Researcher: A tryptophan, with a second one right beside it, marks this site on the T/G mismatch-specific endonuclease from Streptomycetaceae. The binder is a 76-residue miniprotein.

The target sequence is: MGDRANRPDVPPPRDAAARRVMIAQRSVNTRPELALRCALHSLGFRYRVNLPLPGLRRRRADLTFTRWSTAVFVQGCFWHACPQHLHAPKHNAEWWWNKLQHNVRRDEDTDAYLVRLGWLPLRVWEHEAVETAVTKVVEGLAHQGHPRAQEVQERNRRPLSPQPAGRAGSA

The starting binder is: MSELKKKFIEFAERAEEEFPDSENEFPLISLAFLIFRLSRDPDYTPEQIDKVVYSFLVNHNIPEEDLERVLKIVAR

Predicted complex (target, then binder):
């Protein structure tokens, strides 16, 4: 099965098109990235946005915690093999191989490169609830030694916690 | 067919055996292949490979118990 929507990025037209779309939307920002940023900020976290990756000037992280060597990427399902929306035929290793060769391998190579430099790459999906995305980022920062993240992680593990609020709304 | 592609296909077949009830084996196959590639790369130490694996498990919401079965796929 050949899914054209899952074929590799066709640079430069696709990269250029995605960039132009982001520029056109700058005046109104309702993206999941903004929801994640606001939630992290309200928990006391501070970060830089849209910074180049160390050593990869043409690649950027959506959020960067420079002191803690942590890069966060907010990913759309269309270009990154989202487990929830990936429609792959069972028992078709050829299809899997082709899928790997496009955006998936590039992301994996970037992540391995960052780890070699002492960085932690974190990837969250646009469709994940804001609470889930926040938890992933906080746990990663705690793993990197961030004291605030460790405090937040400990607070969330307390046995008397009430039922969590529903996932983030339509933000 | 390249050596890397043949290895990936082997891992895909082994993943079906190790994870017969999985609805989505692709992240597991991808992790096995990544470990294989990095293990052959002299620029990566075992500690660095362990960090890559940690990041992958977190990013793909893969439970730690699945890692041992992924490592079986890589080994044989």
């Amino acid at each position: 099965m050949g899914d054209r929507a899952n074929r590799p990025d066709v640079p430069p037209p696709r990269d250029a098109a995605a960039r132009r779309v982001m520029i056109a939307q700058r005046s109104v920002n309702t993206r999941p990235e903004l929801a994640l940023r606001c939630a992290l900020h309200s928990l006391g976290f501070r970060y830089r946005v849209n910074l180049p990756l160390p050593g990869l000037r043409r690649r950027r992280a959506d959020l960067t915690f420079t002191r803690w060597s942590t890069a966060v990427f907010v990913q759309g399902c269309f270009w990154h093999a989202c487990p929830q929306h990936l429609h792959a035929p069972k028992h078709n290793a050829e299809w899997w191989w082709n899928k790997l060769q496009h955006n998936v391998r590039r992301d994996e190579d970037t992540d391995a490169y960052l780890v070699r430099l002492g960085w932690l790459p974190l990837r969250v999906w646009e469709h994940e609830a804001v609470e889930t995305a926040v938890t992933k980022v906080v746990e990663g920062l705690a793993h990197q030694g961030h004291p605030r993240a460790q405090e937040v992680q400990e607070r969330n593990r307390r046995p008397l916690s009430p039922q969590p609020a529903g996932r983030a709304g339509s933000a | 067919m390249s050596e890397l592609k043949k290895k990936f296909i082997e891992f895909a077949e082994r993943a079906e055996e190790e994870f017969p009830d999985s609805e989505n084996e692709f992240p597991l196959i991808s992790l096995a292949f990544l470990i294989f590639r990095l293990s052959r790369d002299p620029d990566y130490t075992p500690e660095q490979i362990d960090k890559v694996v940690y990041s992958f498990l977190v990013n793909h919401n893969i439970p730690e118990e699945d890692l041992e079965r992924v490592l079986k796929i890589v080994a044989r």

Modeller: Every structure and binding outcome here is computed, not measured. Each round makes a substitution in the template, meaning the best design so far, and is judged against it.

Researcher: The binder's K51, in helix 3, rests against target V115. What would you expect K51F to do to binding strength, if anything?

Modeller: Probably nothing, as the prediction is about the same, and the template keeps K51. The phenylalanine still touches V115 and reaches target L120 and H143, while binder E16 gains contact with target W96. These additions bring no evident benefit, and the contacts don't explain why.

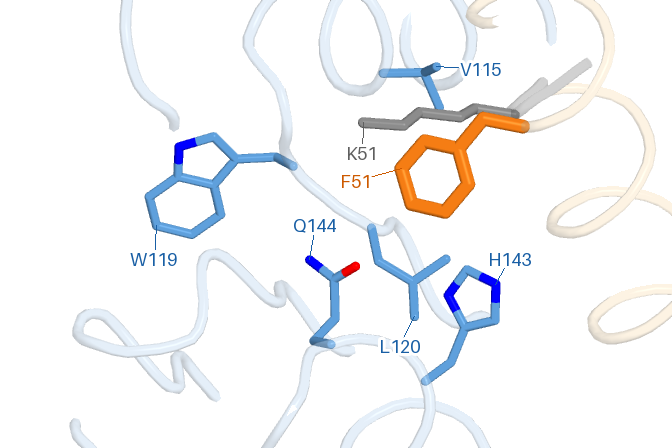
K51F beside target V115, L120 and H143, with the old side chain gray, the new one orange and target residues blue. Throughout, dashed lines are the polar contacts of just the one model drawn; the description keeps to bonds found in a majority of the models.

Researcher: Binder S22, in a loop, has a backbone hydrogen bond to target K90. Does the S22D variant bind less well than the template?

Modeller: Yes, it is predicted to bind far less well, so S22 stays. The variant cannot be placed reliably on the target. An acid near a lysine might seem attractive, but the binder already has D21, E23 and E25 nearby, and another negative charge may disturb the loop.

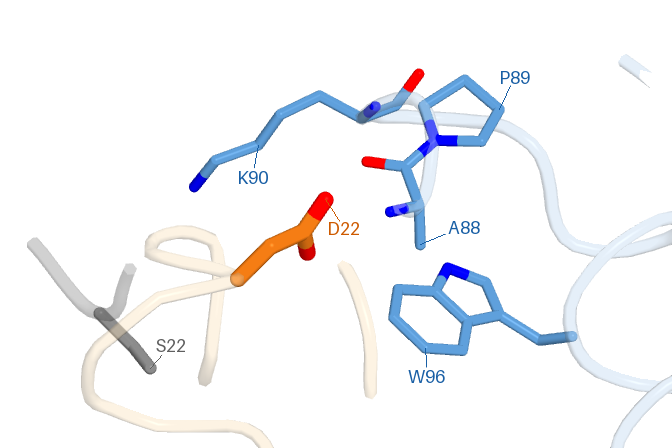
S22D laid onto the template's pose, near target P89, K90 and W96.

Researcher: F56, in the binder's helix 3, lies against target E108. Were the binder to carry F56L, how would it fare?

Modeller: Likely worse than the template, which retains F56. The modelled leucine makes no lasting target contact. Binder F26 also loses touch with target K99, and binder R37 no longer leans on target R105. The aromatic ring probably spans a gap that the smaller leucine cannot fill.

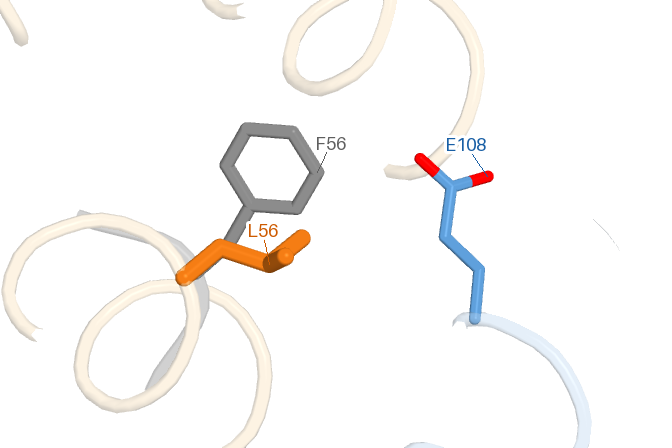
F56L shown with target E108.

Researcher: Binder N59, in helix 3, hydrogen-bonds to the backbone of target P121 and R123, touches L122 and R123, and bonds to K136 through its own backbone. Would you classify N59E as affinity-enhancing, affinity-reducing or neutral?

Modeller: Affinity-reducing in the prediction, so it is dropped. No dependable bound arrangement emerges. Asparagine's amide can both donate and accept hydrogen bonds, which suits an exposed strand backbone. A charged glutamate side chain can only accept, so it probably cannot reproduce that pairing.

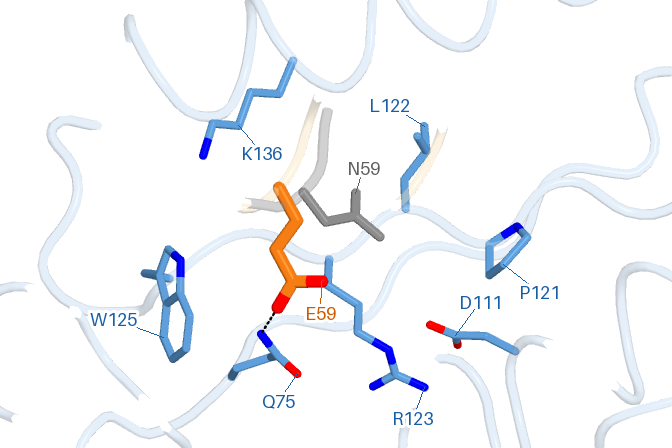
N59E beside target P121, L122, R123 and K136.

Researcher: S30, in the binder's helix 2, hydrogen-bonds to target E108. What do you expect S30K to do to binding?

Modeller: The prediction is that it weakens it, and S30 remains. The lysine forms a salt bridge with E108 and lies along target L100, V104 and E108. However, binder F26 loses contact with V104, and binder N24 loses its bond to the backbone of target P83. The longer side chain may crowd its neighbours enough to outweigh the new charge pair.

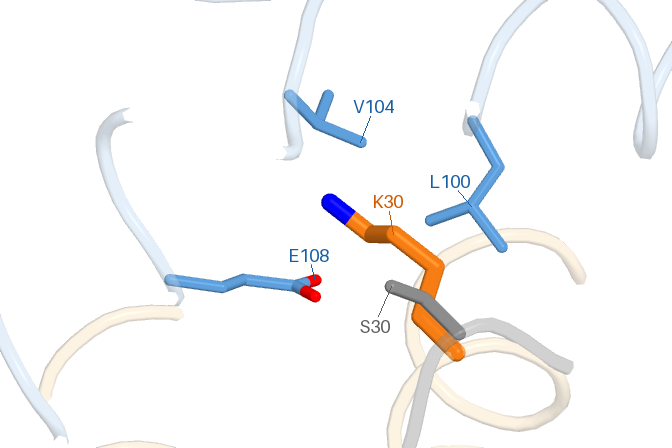
S30K with target L100, V104 and E108.

Researcher: Binder K5, in helix 1, forms a salt bridge with target E94 and leans on W97. Does K5L bind less well than the template?

Modeller: Yes, less well as modelled, so the template is unchanged. Leucine keeps the W97 contact but cannot pair with E94, which plausibly contributes to the loss. Elsewhere, binder E16 parts from target H91 and binder F26 from target K99, although binder N59 gains a backbone hydrogen bond to target W125.

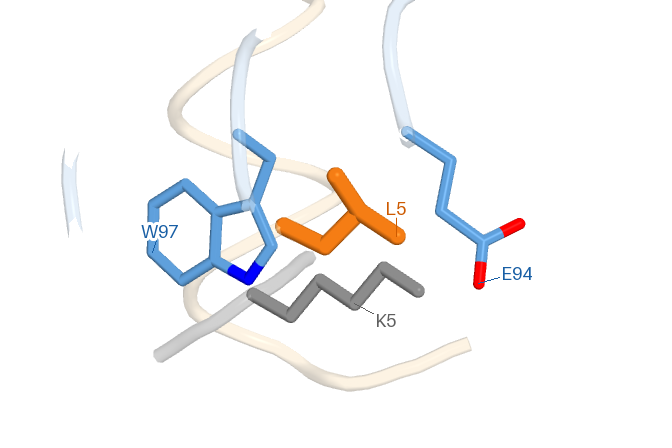
K5L next to target E94 and W97.

Researcher: R37, in the binder's helix 2, forms salt bridges with target E108 and D109, while sitting against the similarly charged R105. How would a binder carrying R37Y fare?

Modeller: Likely far worse, and R37 is retained. The prediction gives no trustworthy placement for this variant. Tyrosine removes the repulsion from R105 but also gives up the charge that complements the acidic pair. I infer that the attraction matters more.

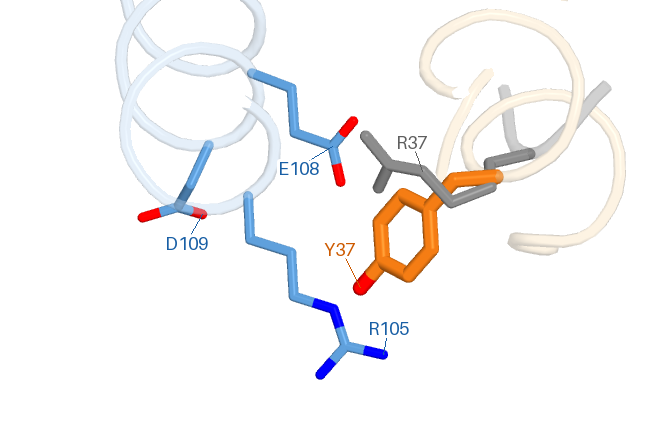
R37Y among target R105, E108 and D109.

Researcher: Binder V52, in helix 3, nestles against target A112 and V115. How would you classify V52I for affinity?

Modeller: As predicted to reduce it, so V52 stays. Isoleucine touches the same target residues, while binder S30 loses its hydrogen bond to target E108. Perhaps the extra carbon nudges a snug interface out of position, though the local contacts do not show this.

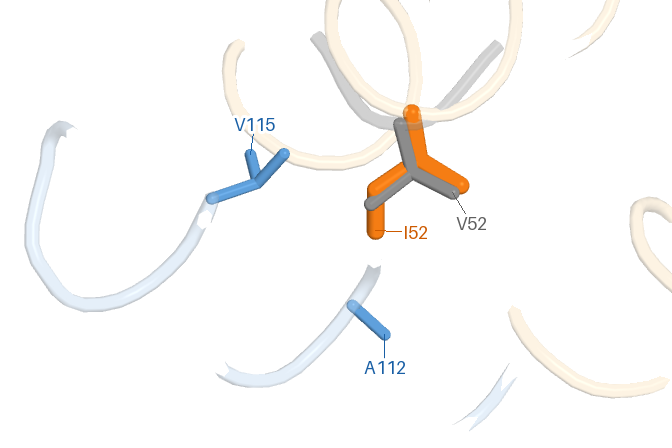
V52I beside target A112 and V115.

Researcher: Back to binder N59 and its hydrogen bonds with the target backbone at P121 and R123. What would you expect from N59D?

Modeller: Much weaker predicted binding, with no reliable bound structure, so the template keeps N59. Aspartate is nearly the same size as asparagine, so excess length cannot explain both acidic substitutions. Each removes the amide donor and brings negative charge toward backbone carbonyls, which is the likelier shared problem.

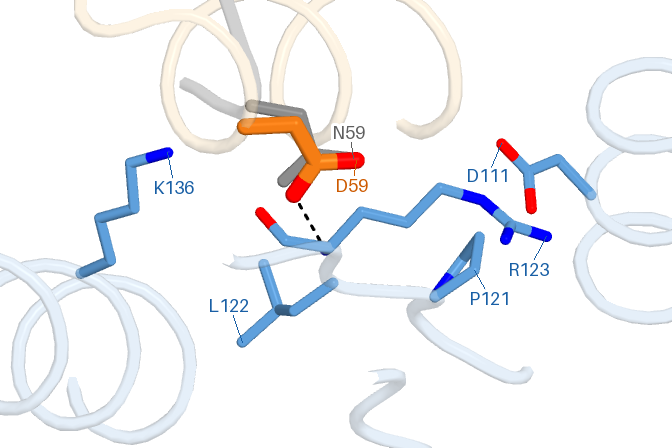
N59D near target D111, P121, R123 and K136.

Researcher: Consider binder K5 again, with its salt bridge to target E94 and its contact with W97. Does K5V bind less well than the template?

Modeller: Yes, its computed binding is weaker, and it is set aside. Valine has no persistent target contact. Binder E25 loses its salt bridge to target K90, while binder D43 gains a backbone hydrogen bond to target R116. Both leucine and valine forfeit the E94 pairing, suggesting that lysine's charge and reach matter here.

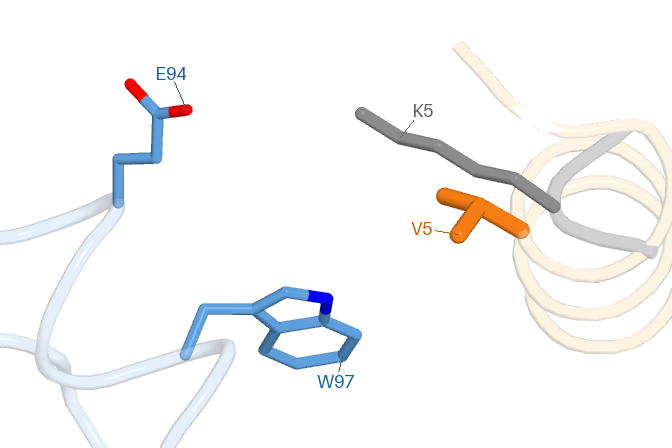
K5V shown with target E94 and W97.

Researcher: F33, in the binder's helix 2, sits against target W97 and L100. Were the binder to carry F33R, how would it compare?

Modeller: Likely far worse than the template, so F33 remains. The modelled complex is too uncertain for its contacts to be read. Tryptophan and leucine offer a largely nonpolar surface, where burying arginine's charge would probably carry a heavy cost.

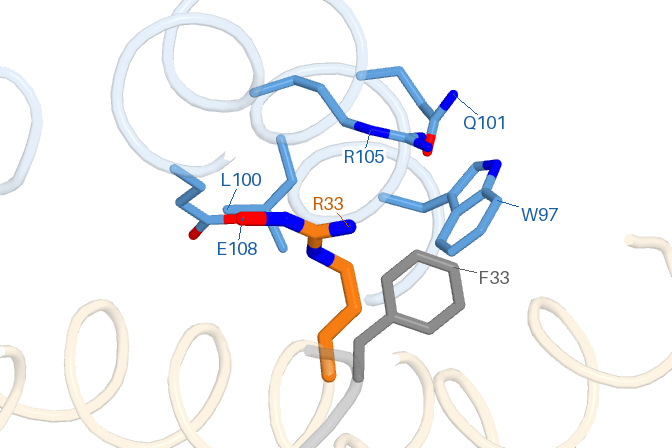
F33R near target W97, L100, R105 and E108.

Researcher: Binder F8, in helix 1, touches target W96, W97 and L100. Is F8K affinity-enhancing, affinity-reducing or neutral?

Modeller: Strongly affinity-reducing by prediction, and it is not carried forward. The variant finds no well-defined position on the target. A flexible, charged lysine is presumably a poor replacement for a broad ring covering the tryptophan pair, and it may also unsettle the binder's own packing.

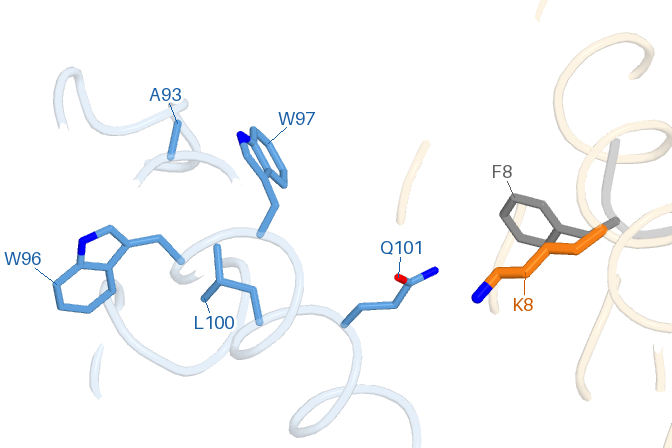
F8K beside target W96, W97 and L100.

Researcher: P27, in the binder's helix 2, has no consistent contact with the target. What would you expect P27Y to do to binding, if anything?

Modeller: Strengthen it greatly, according to the prediction, and this variant becomes the template. The tyrosine hydrogen-bonds to the backbone of target A81 and lies against P83 and L86. Binder D43 gains a salt bridge with target R116, while the hydrogen bonds from binder N24 to target P83 and binder S30 to target E108 disappear. Tyrosine seems to suit this target loop, offering a ring for its nonpolar side chains and a hydroxyl for its backbone. Removing proline may also help, but this round cannot separate the effects.

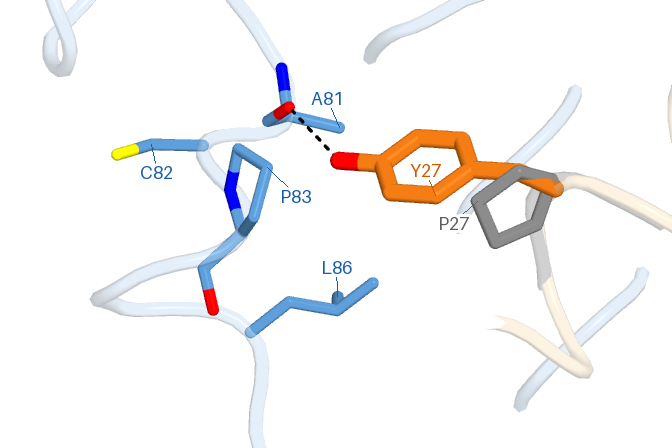
P27Y with target A81, C82, P83 and L86.

Researcher: Binder S55, in helix 3, touches target P121 and hydrogen-bonds to its backbone. Does S55Q bind less well than the new template?

Modeller: No, it is predicted to bind about as well, and the template keeps S55. Glutamine preserves those interactions and reaches target L120, while binder N61 gains a hydrogen bond to target K136. Meanwhile, binder Y54 loses target L120 and H143, and binder K51 loses its bond to target Q144. The gains and losses may simply cancel.

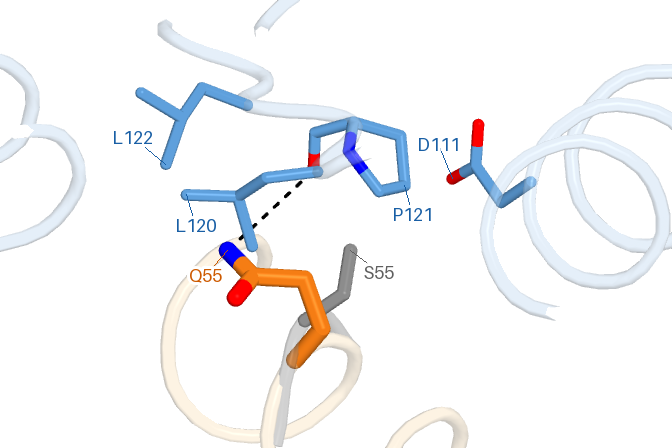
S55Q beside target L120, P121 and L122.

Researcher: In this template, the binder's loop residue P20 has a backbone hydrogen bond to target K90. How would P20G fare?

Modeller: Likely far worse, so P20 stays. The modelled glycine has no stable hold on the target, although binder D43 gains a backbone hydrogen bond to target R116. Proline restricts the backbone and glycine frees it, so the loop may no longer be held in a shape that meets K90.

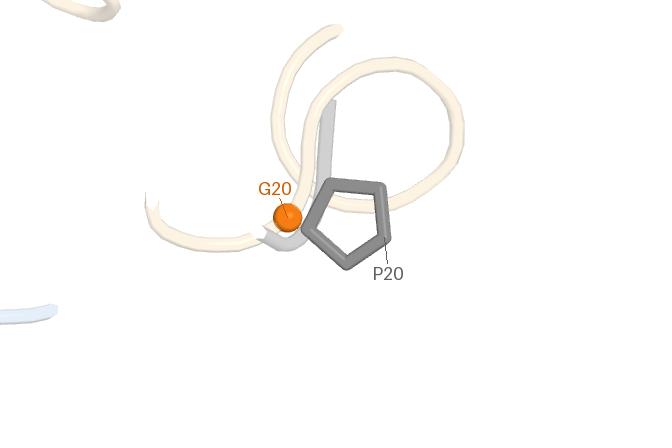
Close-up of P20G, with no target residue near enough to be drawn.

Researcher: Y44, in another binder loop, hydrogen-bonds to the backbone of target A112 and rests on A112 and R116. How would you classify Y44L?

Modeller: As strongly affinity-reducing in the prediction, so Y44 is retained. Leucine keeps only the R116 contact. Binder L38 and V52 also lose touch with target A112, and binder Q48 with R116. The tyrosine appears to seat this whole region, though the contributions of its ring and hydroxyl are not isolated.

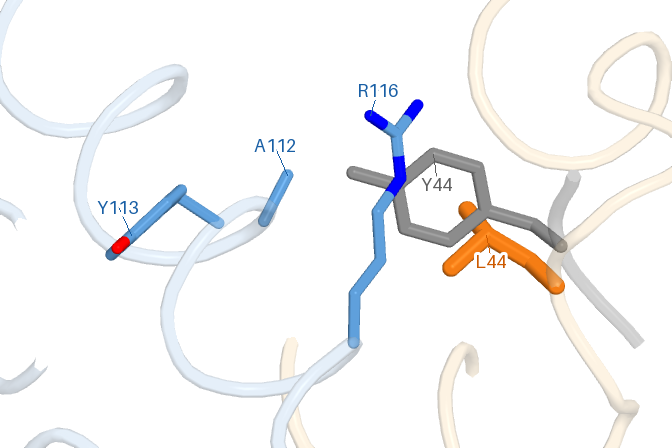
Y44L near target A112, Y113 and R116.

Researcher: Binder V58, in helix 3, touches target K136. What do you expect V58L to do to binding strength?

Modeller: It is predicted to strengthen it, and V58L joins the template. Leucine keeps the K136 contact and extends to target E139. Its longer reach probably covers more of the nonpolar stems of those charged side chains, and leucine generally suits a helix better than valine does.

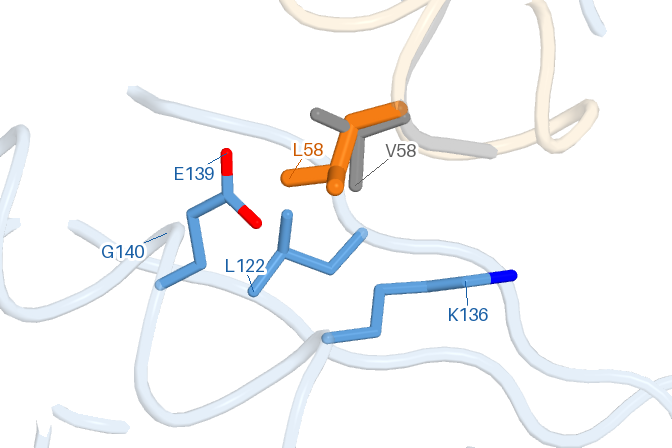
V58L with target L122, K136, E139 and G140.

Researcher: Which design is best overall?

Modeller: The one carrying P27Y and V58L. It is predicted to bind far better than the starting design, and its interface is modelled with confidence.

Its sequence is: MSELKKKFIEFAERAEEEFPDSENEFYLISLAFLIFRLSRDPDYTPEQIDKVVYSFLLNHNIPEEDLERVLKIVAR

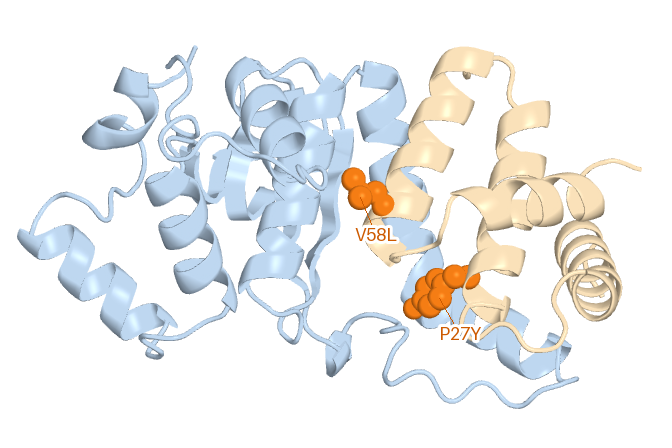
The whole final complex, with the target pale blue, the binder pale orange and the P27Y and V58L side chains as orange spheres.

Researcher: What does this target want from a binder?

Modeller: The predictions favor aromatic side chains across the interface. Binder F8 and F33 cover the target's patch around W96, W97 and L100, and binder F56 reaches target E108. Binder Y27 and Y44 each combine packing with a hydrogen bond to the target backbone, at A81 and A112 respectively. Binder F26 also lies on the tryptophan patch, but no substitution tests it.

They also favor specific polar partners on the binder: K5 for target E94, R37 for target E108 and D109, and the neutral amide of N59 for the target strand at P121 and R123. Size preferences are local, with leucine favored over valine at binder position 58, but valine over isoleucine at 52. Positions 51 and 55 tolerate the substitutions tried without benefiting.

The changes to avoid in the binder, on these predictions, are positive charges at 8, 30 and 33, acids at 22 and 59, loss of charge at 5 or 37, glycine at 20, and leucine in place of the rings at 44 or 56. Added contacts alone do not guarantee a predicted gain, so each substitution needs judging together with what it displaces.